The target is an acylphosphatase from Planctomycetota, possibly a single domain of the protein.

Target sequence: MQINNLYTINATFSGLVQGVGFRQSVLQIAQHFELKGRVKNLENGTVELIAEGYREKVDSFLKMVQNRFHNNITQLQVNVISSLGYVDYKIEY

Starting nanobody, numbered sequentially along the chain: DVQLQESGGGLVQAGGSLRLSCAASGSLDDFFITGWWRQAPGKEREFVARILFGGSTLLADSVKGRFTISIDSAENTLALQMNRLKPEDTAVYYCFANNFGSYWGQGTQVTVSS

This is the structural model for those sequences.
Amino acid sequence: MQINNLYTINATFSGLVQGVGFRQSVLQIAQHFELKGRVKNLENGTVELIAEGYREKVDSFLKMVQNRFHNNITQLQVNVISSLGYVDYKIEY
Amino acid sequence: DVQLQESGGGLVQAGGSLRLSCAASGSLDDFFITGWWRQAPGKEREFVARILFGGSTLLADSVKGRFTISIDSAENTLALQMNRLKPEDTAVYYCFANNFGSYWGQGTQVTVSS
């Protein structure tokens, strides 16, 4: 039996997203929504995050990040993935 | 899954206008991001314009002041109004939309003759 409302997602943000406080904002917003996961800069200039929580909260989280960085984001890719067992939200290096 | 279909491409003289449309099988209002990329012969696909969920638009510097992007919620279409076209705008134009999946159209050819 699957839990229909619990999501784990991998999202990759493209644009002017590194060096602009993006990861710190993601952390703060994820903690506000009580999500689990992590956010990190990738070598290709993008930012990747993992977020796990109820779908409504994951949806609200992504929309809030996009709204805060609306002038920075040129592309967003989101994929649903299997849970990875995070117990908090953190920045990874 | 969402299917996207571009239309409105064609041949146009420099200085002319063209309106591209992208029809979607799902509601475009529910997407995190929708927009247009293009690919010219021998070049990598490049960003043209996009709309975020909240309605914020962004256009590439090369098309600012000439192109306008919009969503018609009643028709459920994404549009790209292209004015003062240049030969450098010649490309295949791709519609994209993303929610918890990533969707691309098959592309429509725009050719601008000098």

All structures and outcomes here are predictions from a structural model, and none has been verified by measurement.

Is the Phe32→Leu mutant predicted to be worse at binding the target than the starting design? Yes, it is worse. The substitution trades an aromatic ring in the binder's CDR1 for a smaller, branched side chain. Neither version settles reliably on the target, so contacts cannot explain the difference, and the starting sequence remains the working design.

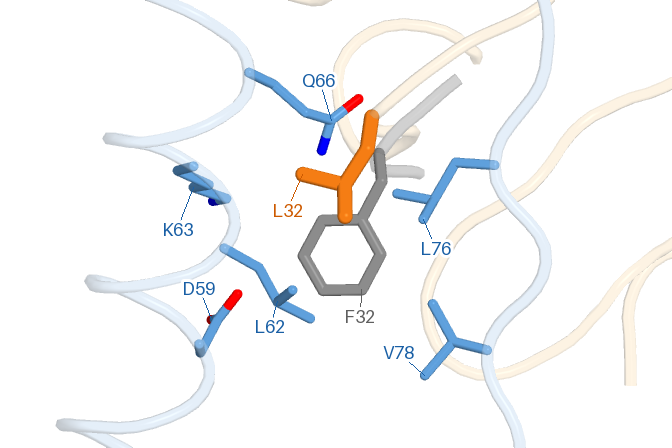
Phe32→Leu near target Leu62, Lys63 and Val78, with the old side chain gray, the new one orange and target residues blue. Each close-up shows one of several predicted models, with close polar atoms joined by dashes; only those that persist from model to model count as bonds in the text.

Will Arg50→Leu let the binder engage the target more strongly? No, less strongly, according to the model. This CDR2 position gives up its positive charge and its side-chain hydrogen-bond donors. With the binding position uncertain before and after, no particular lost contact can be blamed. Arg50 stays.

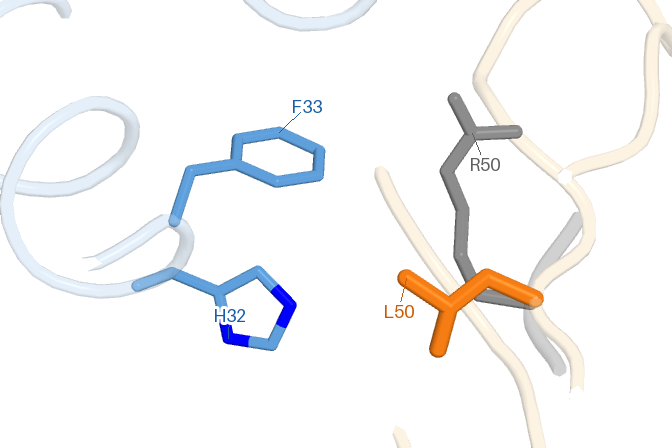
Arg50→Leu near target His32 and Phe33, with the old binder laid onto the new pose.

If we make Phe32→Ala and Gly101→Trp together, do we lose predicted affinity? Yes, it falls. A ring leaves CDR1 while a bulky one replaces a flexible glycine in CDR3. There is still no dependable complex to inspect, and either substitution could be responsible. Both are dropped.

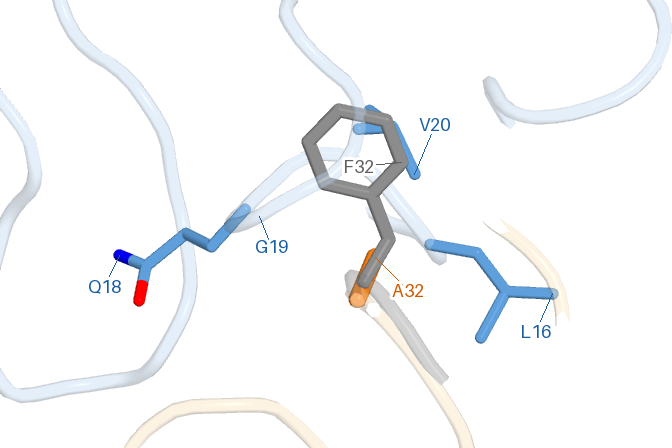
Phe32→Ala near target Leu16, Gln18, Gly19 and Val20, with the old binder laid onto the new pose.

Is Phe53→Leu a neutral change as far as predicted binding goes? No, it is detrimental. Leucine keeps this CDR2 position hydrophobic but lacks the flat aromatic face. That face may matter, although neither design is placed firmly enough to show how. The working design is unchanged.

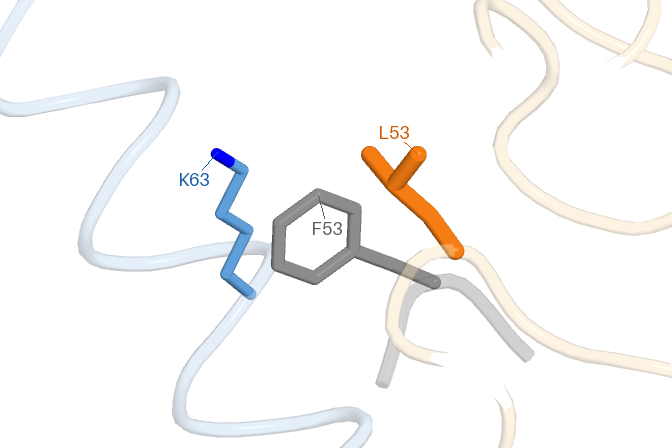
Phe53→Leu beside target Lys63.

Is the Ser56→Ile mutant expected to bind less well than the working design? Yes, it comes out worse. A small polar residue in CDR2 becomes larger and greasier. The docking remains uncertain, leaving the result unexplained, and Ser56 is kept.

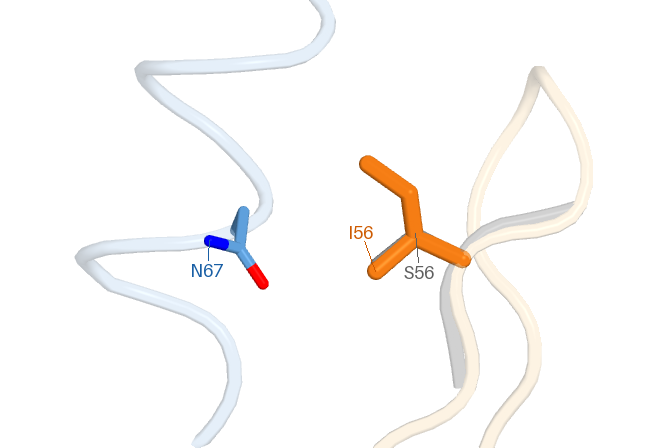
Ser56→Ile near target Asn67, with the old binder laid onto the new pose.

Will Phe53→Tyr give the binder a stronger hold on the target? Yes, the predicted hold is stronger. The nanobody now takes up a well-defined position, with Tyr53 resting against Lys63 in a target helix. An aromatic ring suits lysine's long hydrocarbon stem, and the added hydroxyl may make tyrosine more comfortable than phenylalanine on this polar surface. The mutant becomes the working design.

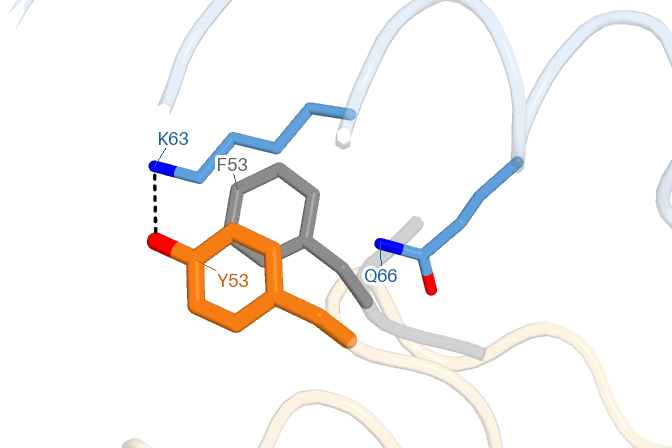
Phe53→Tyr beside target Lys63 and Gln66.

If we make Ser102→Gln, does the modelled affinity drop? Yes, steeply. Ser102, in CDR3, only grazes Gln77 and Asn79 on a target strand, yet with glutamine the model can no longer place the binder reliably. The longer side chain may be awkward in this particular design, but such light contacts hardly explain so large a loss. Serine stays.

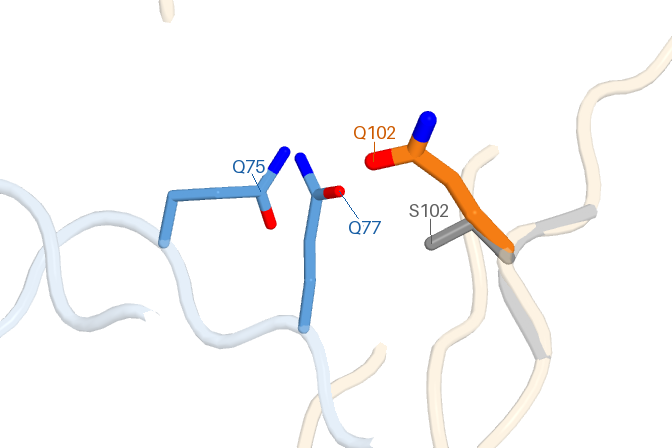
Ser102→Gln near target Gln75 and Gln77, with the mutant laid onto the earlier design's pose.

Is Asn98→Gln neutral for predicted binding? No, it is highly detrimental. In the working design, Asn98 of CDR3 lies against target Gln77 and Val78 and hydrogen-bonds to the Val78 backbone. The mutant has no settled binding position. Glutamine offers the same amide one carbon farther out, which probably spoils the fit to a backbone partner with little freedom to move. Asn98 is retained.

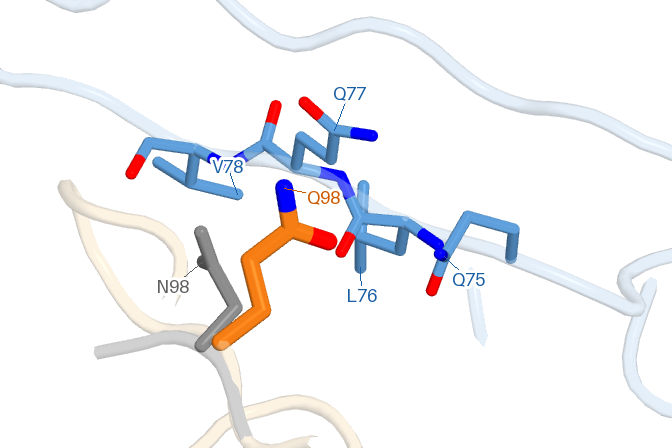
Asn98→Gln near target Gln77 and Val78, with the mutant laid onto the earlier design's pose.

Is the Thr34→Val mutant a poorer binder than the working design in the model? No, it is better. Neither residue at this CDR1 position makes a lasting contact with the target, so the interface offers no direct explanation. Swapping a hydroxyl for a methyl preserves the shape and might improve the nanobody's own packing. Val34 joins Tyr53 in the working design.

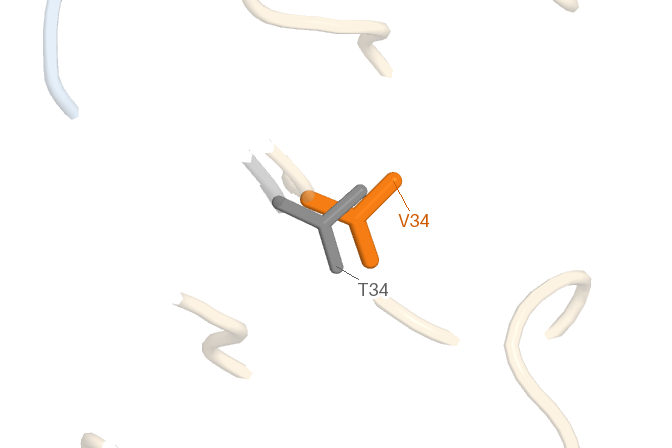
Thr34→Val, with no target residue close enough to be drawn.

Will Ile33→Leu combined with Ser102→Gln strengthen the predicted interaction? No, it is much weaker. In the working design, Ile33 of CDR1 sits against target Gln75 and Leu76, and Ser102 now hydrogen-bonds to target Gln77. The double mutant loses that defined arrangement. Since Gln102 has already done harm alone, we cannot tell what the altered branching at position 33 contributes. Neither substitution is kept.

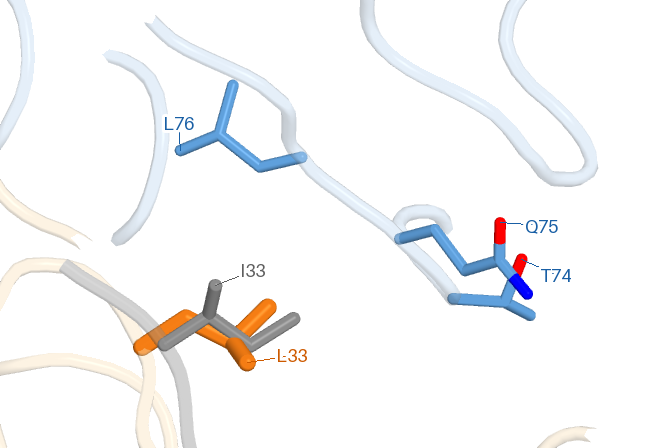
Ile33→Leu beside target Thr74, Gln75 and Leu76.

If we pair Phe31→Met with Ser102→Gln, do we lose affinity? Yes, it is predicted to fall sharply. Phe31, in CDR1, has no steady partner on the target, whereas Ser102 has its hydrogen bond to target Gln77. With both replaced, the binder's placement becomes uncertain. Gln102 is a plausible cause, but methionine's effect is not isolated. The pair is discarded.

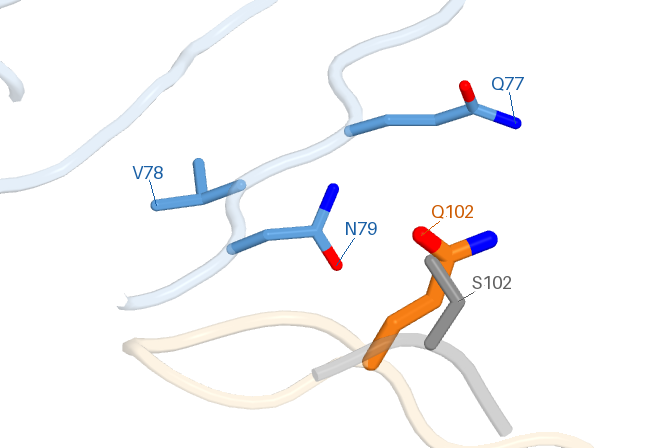
Ser102→Gln beside target Gln77, Val78 and Asn79.

Is making Ile33→Leu and Asn98→Gln together neutral for computed binding? No, it is very damaging. The original residues lie along one target strand, Ile33 at Gln75 and Leu76, and Asn98 at Gln77 and Val78. No reliable complex emerges without them. Disturbing the hydrogen bond from Asn98 to the Val78 backbone could suffice, so leucine cannot be judged separately. The working design stands.

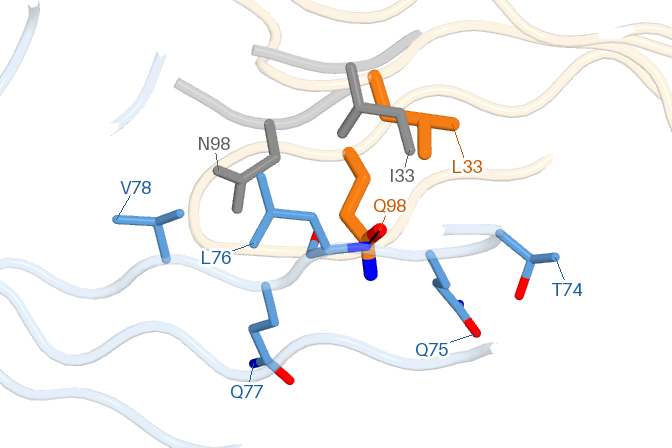
Asn98→Gln and Ile33→Leu along the target strand from Thr74 to Val78.

Is the mutant carrying Phe31→Met and Asn98→Gln predicted to bind worse than the working design? Yes, far worse. Phe31 has no consistent target contact to give up, but Asn98 has its fit against target Gln77 and Val78, and again the binder fails to settle. Methionine evidently does not rescue the longer amide at position 98. Both substitutions are left behind.

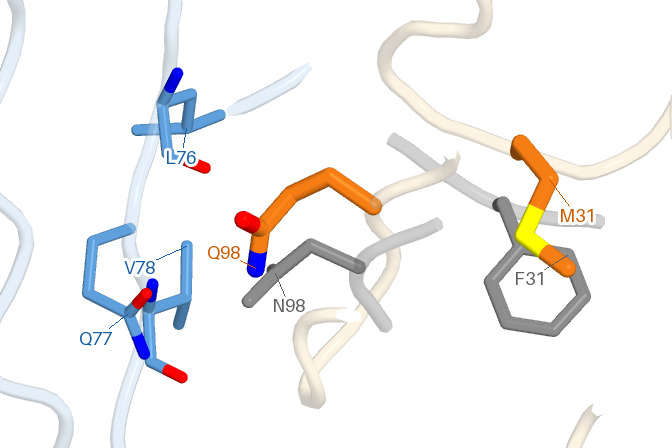
Asn98→Gln and Phe31→Met, shown with target Leu76, Gln77 and Val78.

Will Leu58→Phe let the binder grip the target more tightly? No, the expected grip is much weaker. Leu58, in CDR2, nestles against Thr74 at the start of the target strand, while the phenylalanine mutant cannot be docked with any certainty. Both side chains are hydrophobic, so the likelier difficulty is the size and rigidity of the ring. Leu58 stays.

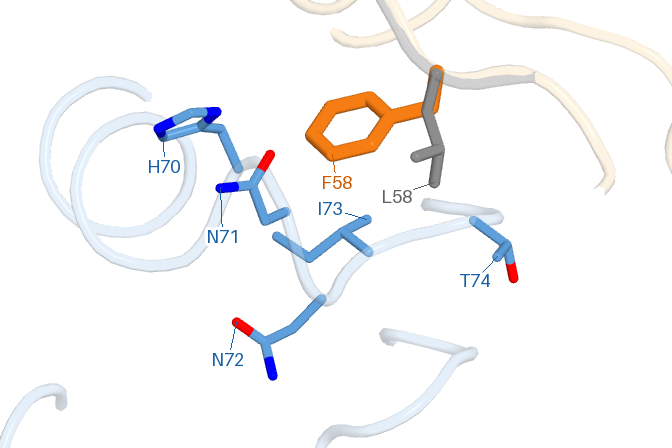
Leu58→Phe near target His70, Ile73 and Thr74, with the mutant laid onto the earlier design's pose.

If we make Tyr53→Asp, do we give up predicted affinity? Yes, a great deal. A negative charge might seem a natural partner for target Lys63, but removing the ring that leans on this lysine leaves the complex ill defined. Aspartate is short and costly to strip of water, and probably cannot replace that broad contact. Tyr53 is kept.

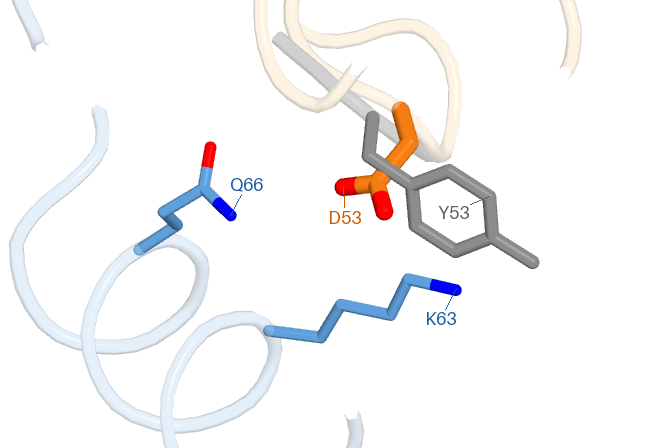
Tyr53→Asp near target Lys63 and Gln66, with the mutant laid onto the earlier design's pose.

Is Asn99→Tyr together with Ser102→Gln a neutral change for modelled binding? No, it is highly beneficial. Asn99, in CDR3, has no steady target contact, whereas Tyr99 lies against Arg55 and Asp59 of the target helix and hydrogen-bonds to both. Tyrosine suits such a charged pair, offering a ring for packing and a hydroxyl that can both donate and accept. Gln102 gives up serine's hydrogen bond to target Gln77 and merely brushes Gln77 and Asn79.

The rest of the interface shifts too. The binder gains hydrogen bonds from its Asp30 backbone to target Lys63 and from its Arg50 to the target's Thr74 backbone, and its framework Phe47 meets target Gln75. Meanwhile, binder Phe32, Ile33 and Trp37 lose their packing against target Gln66, Leu76 and Gln75, respectively. The new contacts suggest Tyr99 as the source of the gain, but it is never tested alone, so the credit belongs to the pair. Both enter the working design.

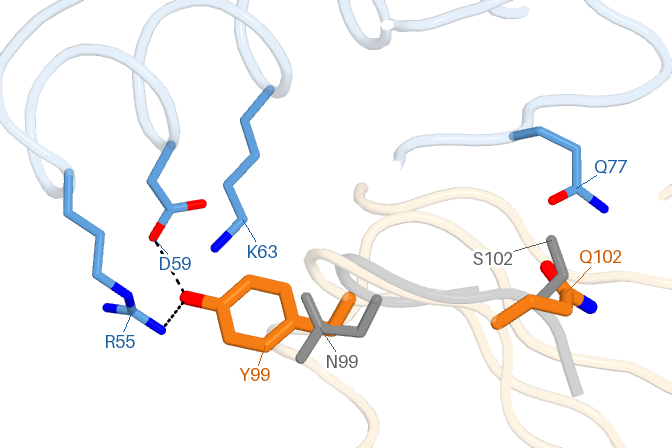
Asn99→Tyr and Ser102→Gln with target Arg55, Asp59, Lys63 and Gln77.

Is the Ile33→Phe mutant computed to bind worse than this working design? Yes, much worse. Ile33 now just skims target Thr74, Gln75 and Leu76. Phenylalanine makes fuller contact with Leu76, and binder Gln102 gains a hydrogen bond to target Asn79. However, binder Phe47 parts from target Gln75, binder Leu52 parts from target His70, and binder Arg50 loses its hydrogen bond to the target's Ile73 backbone. The ring seems to win a local contact by pushing other parts of the interface apart. Ile33 stays.

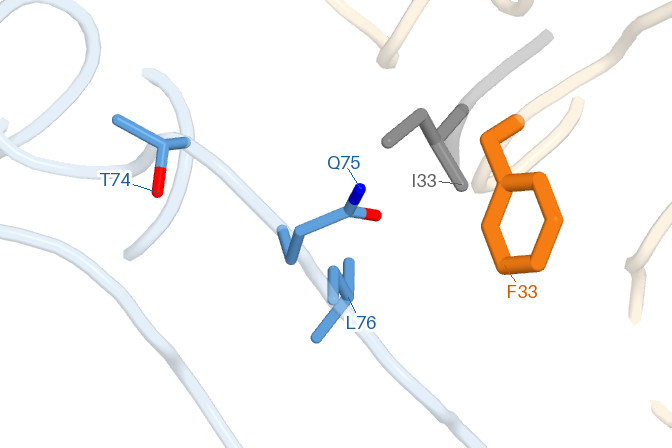
Ile33→Phe beside target Thr74, Gln75 and Leu76.

Will Tyr53→Asp, made with Tyr99 and Gln102 in place, let the binder engage the target more strongly? No, far less strongly in the prediction. As before, the tyrosine's contact with target Lys63 goes, and the binder's position becomes uncertain. The added CDR3 contacts apparently cannot compensate, and the substitution is rejected.

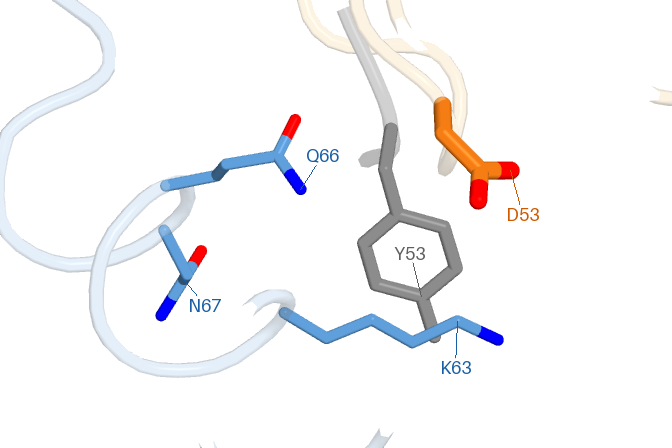
Tyr53→Asp near target Lys63, Gln66 and Asn67.

The best design overall carries Thr34→Val, Phe53→Tyr, Asn99→Tyr and Ser102→Gln. It is predicted to bind far better than the starting nanobody, through a well-defined interface.

Final sequence: DVQLQESGGGLVQAGGSLRLSCAASGSLDDFFIVGWWRQAPGKEREFVARILYGGSTLLADSVKGRFTISIDSAENTLALQMNRLKPEDTAVYYCFANYFGQYWGQGTQVTVSS

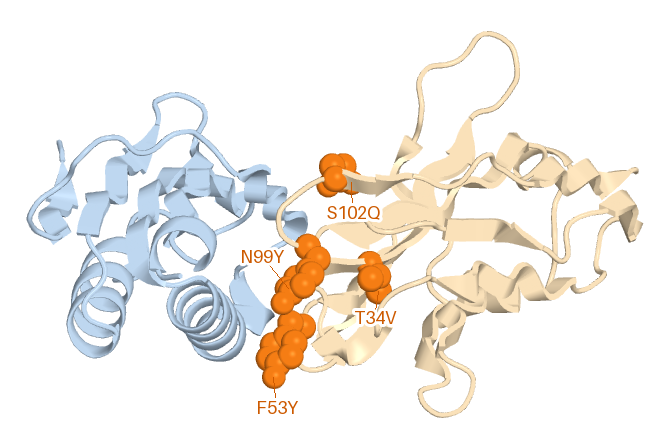
The whole final complex, with the target pale blue, the binder pale orange and the side chains that differ from the start as orange spheres.

For this target, the predictions favor a binder that covers a helix and the neighboring strand, with aromatic side chains toward the helix. Tyr53 rests on target Lys63, and Tyr99 pairs with target Arg55 and Asp59. Phe32 covers target Leu62, Lys63 and Val78, while Phe100, never varied, reaches target Tyr7, Ile9, Arg55, Val58, Asp59 and Val80.

Along the strand and the loop before it, the predictions favor well-placed hydrogen bonds to the target's backbone. Binder Asn98 and the backbone of Gly101 bond to Val78, and binder Arg50 bonds to Ile73 and Thr74. Modestly sized side chains complete the fit, with binder Leu52 and Ser56 at target His70 and binder Leu58 at target Thr74. Valine is preferred to threonine at binder position 34, despite making no steady contact.

The predictions argue against leucine or aspartate at binder position 53, shrinking Phe32, lengthening Asn98, replacing Arg50 with leucine or Ser56 with isoleucine, and placing phenylalanine at 33 or 58. Glutamine at 102 depends on its company, faring well only in the presence of Tyr99.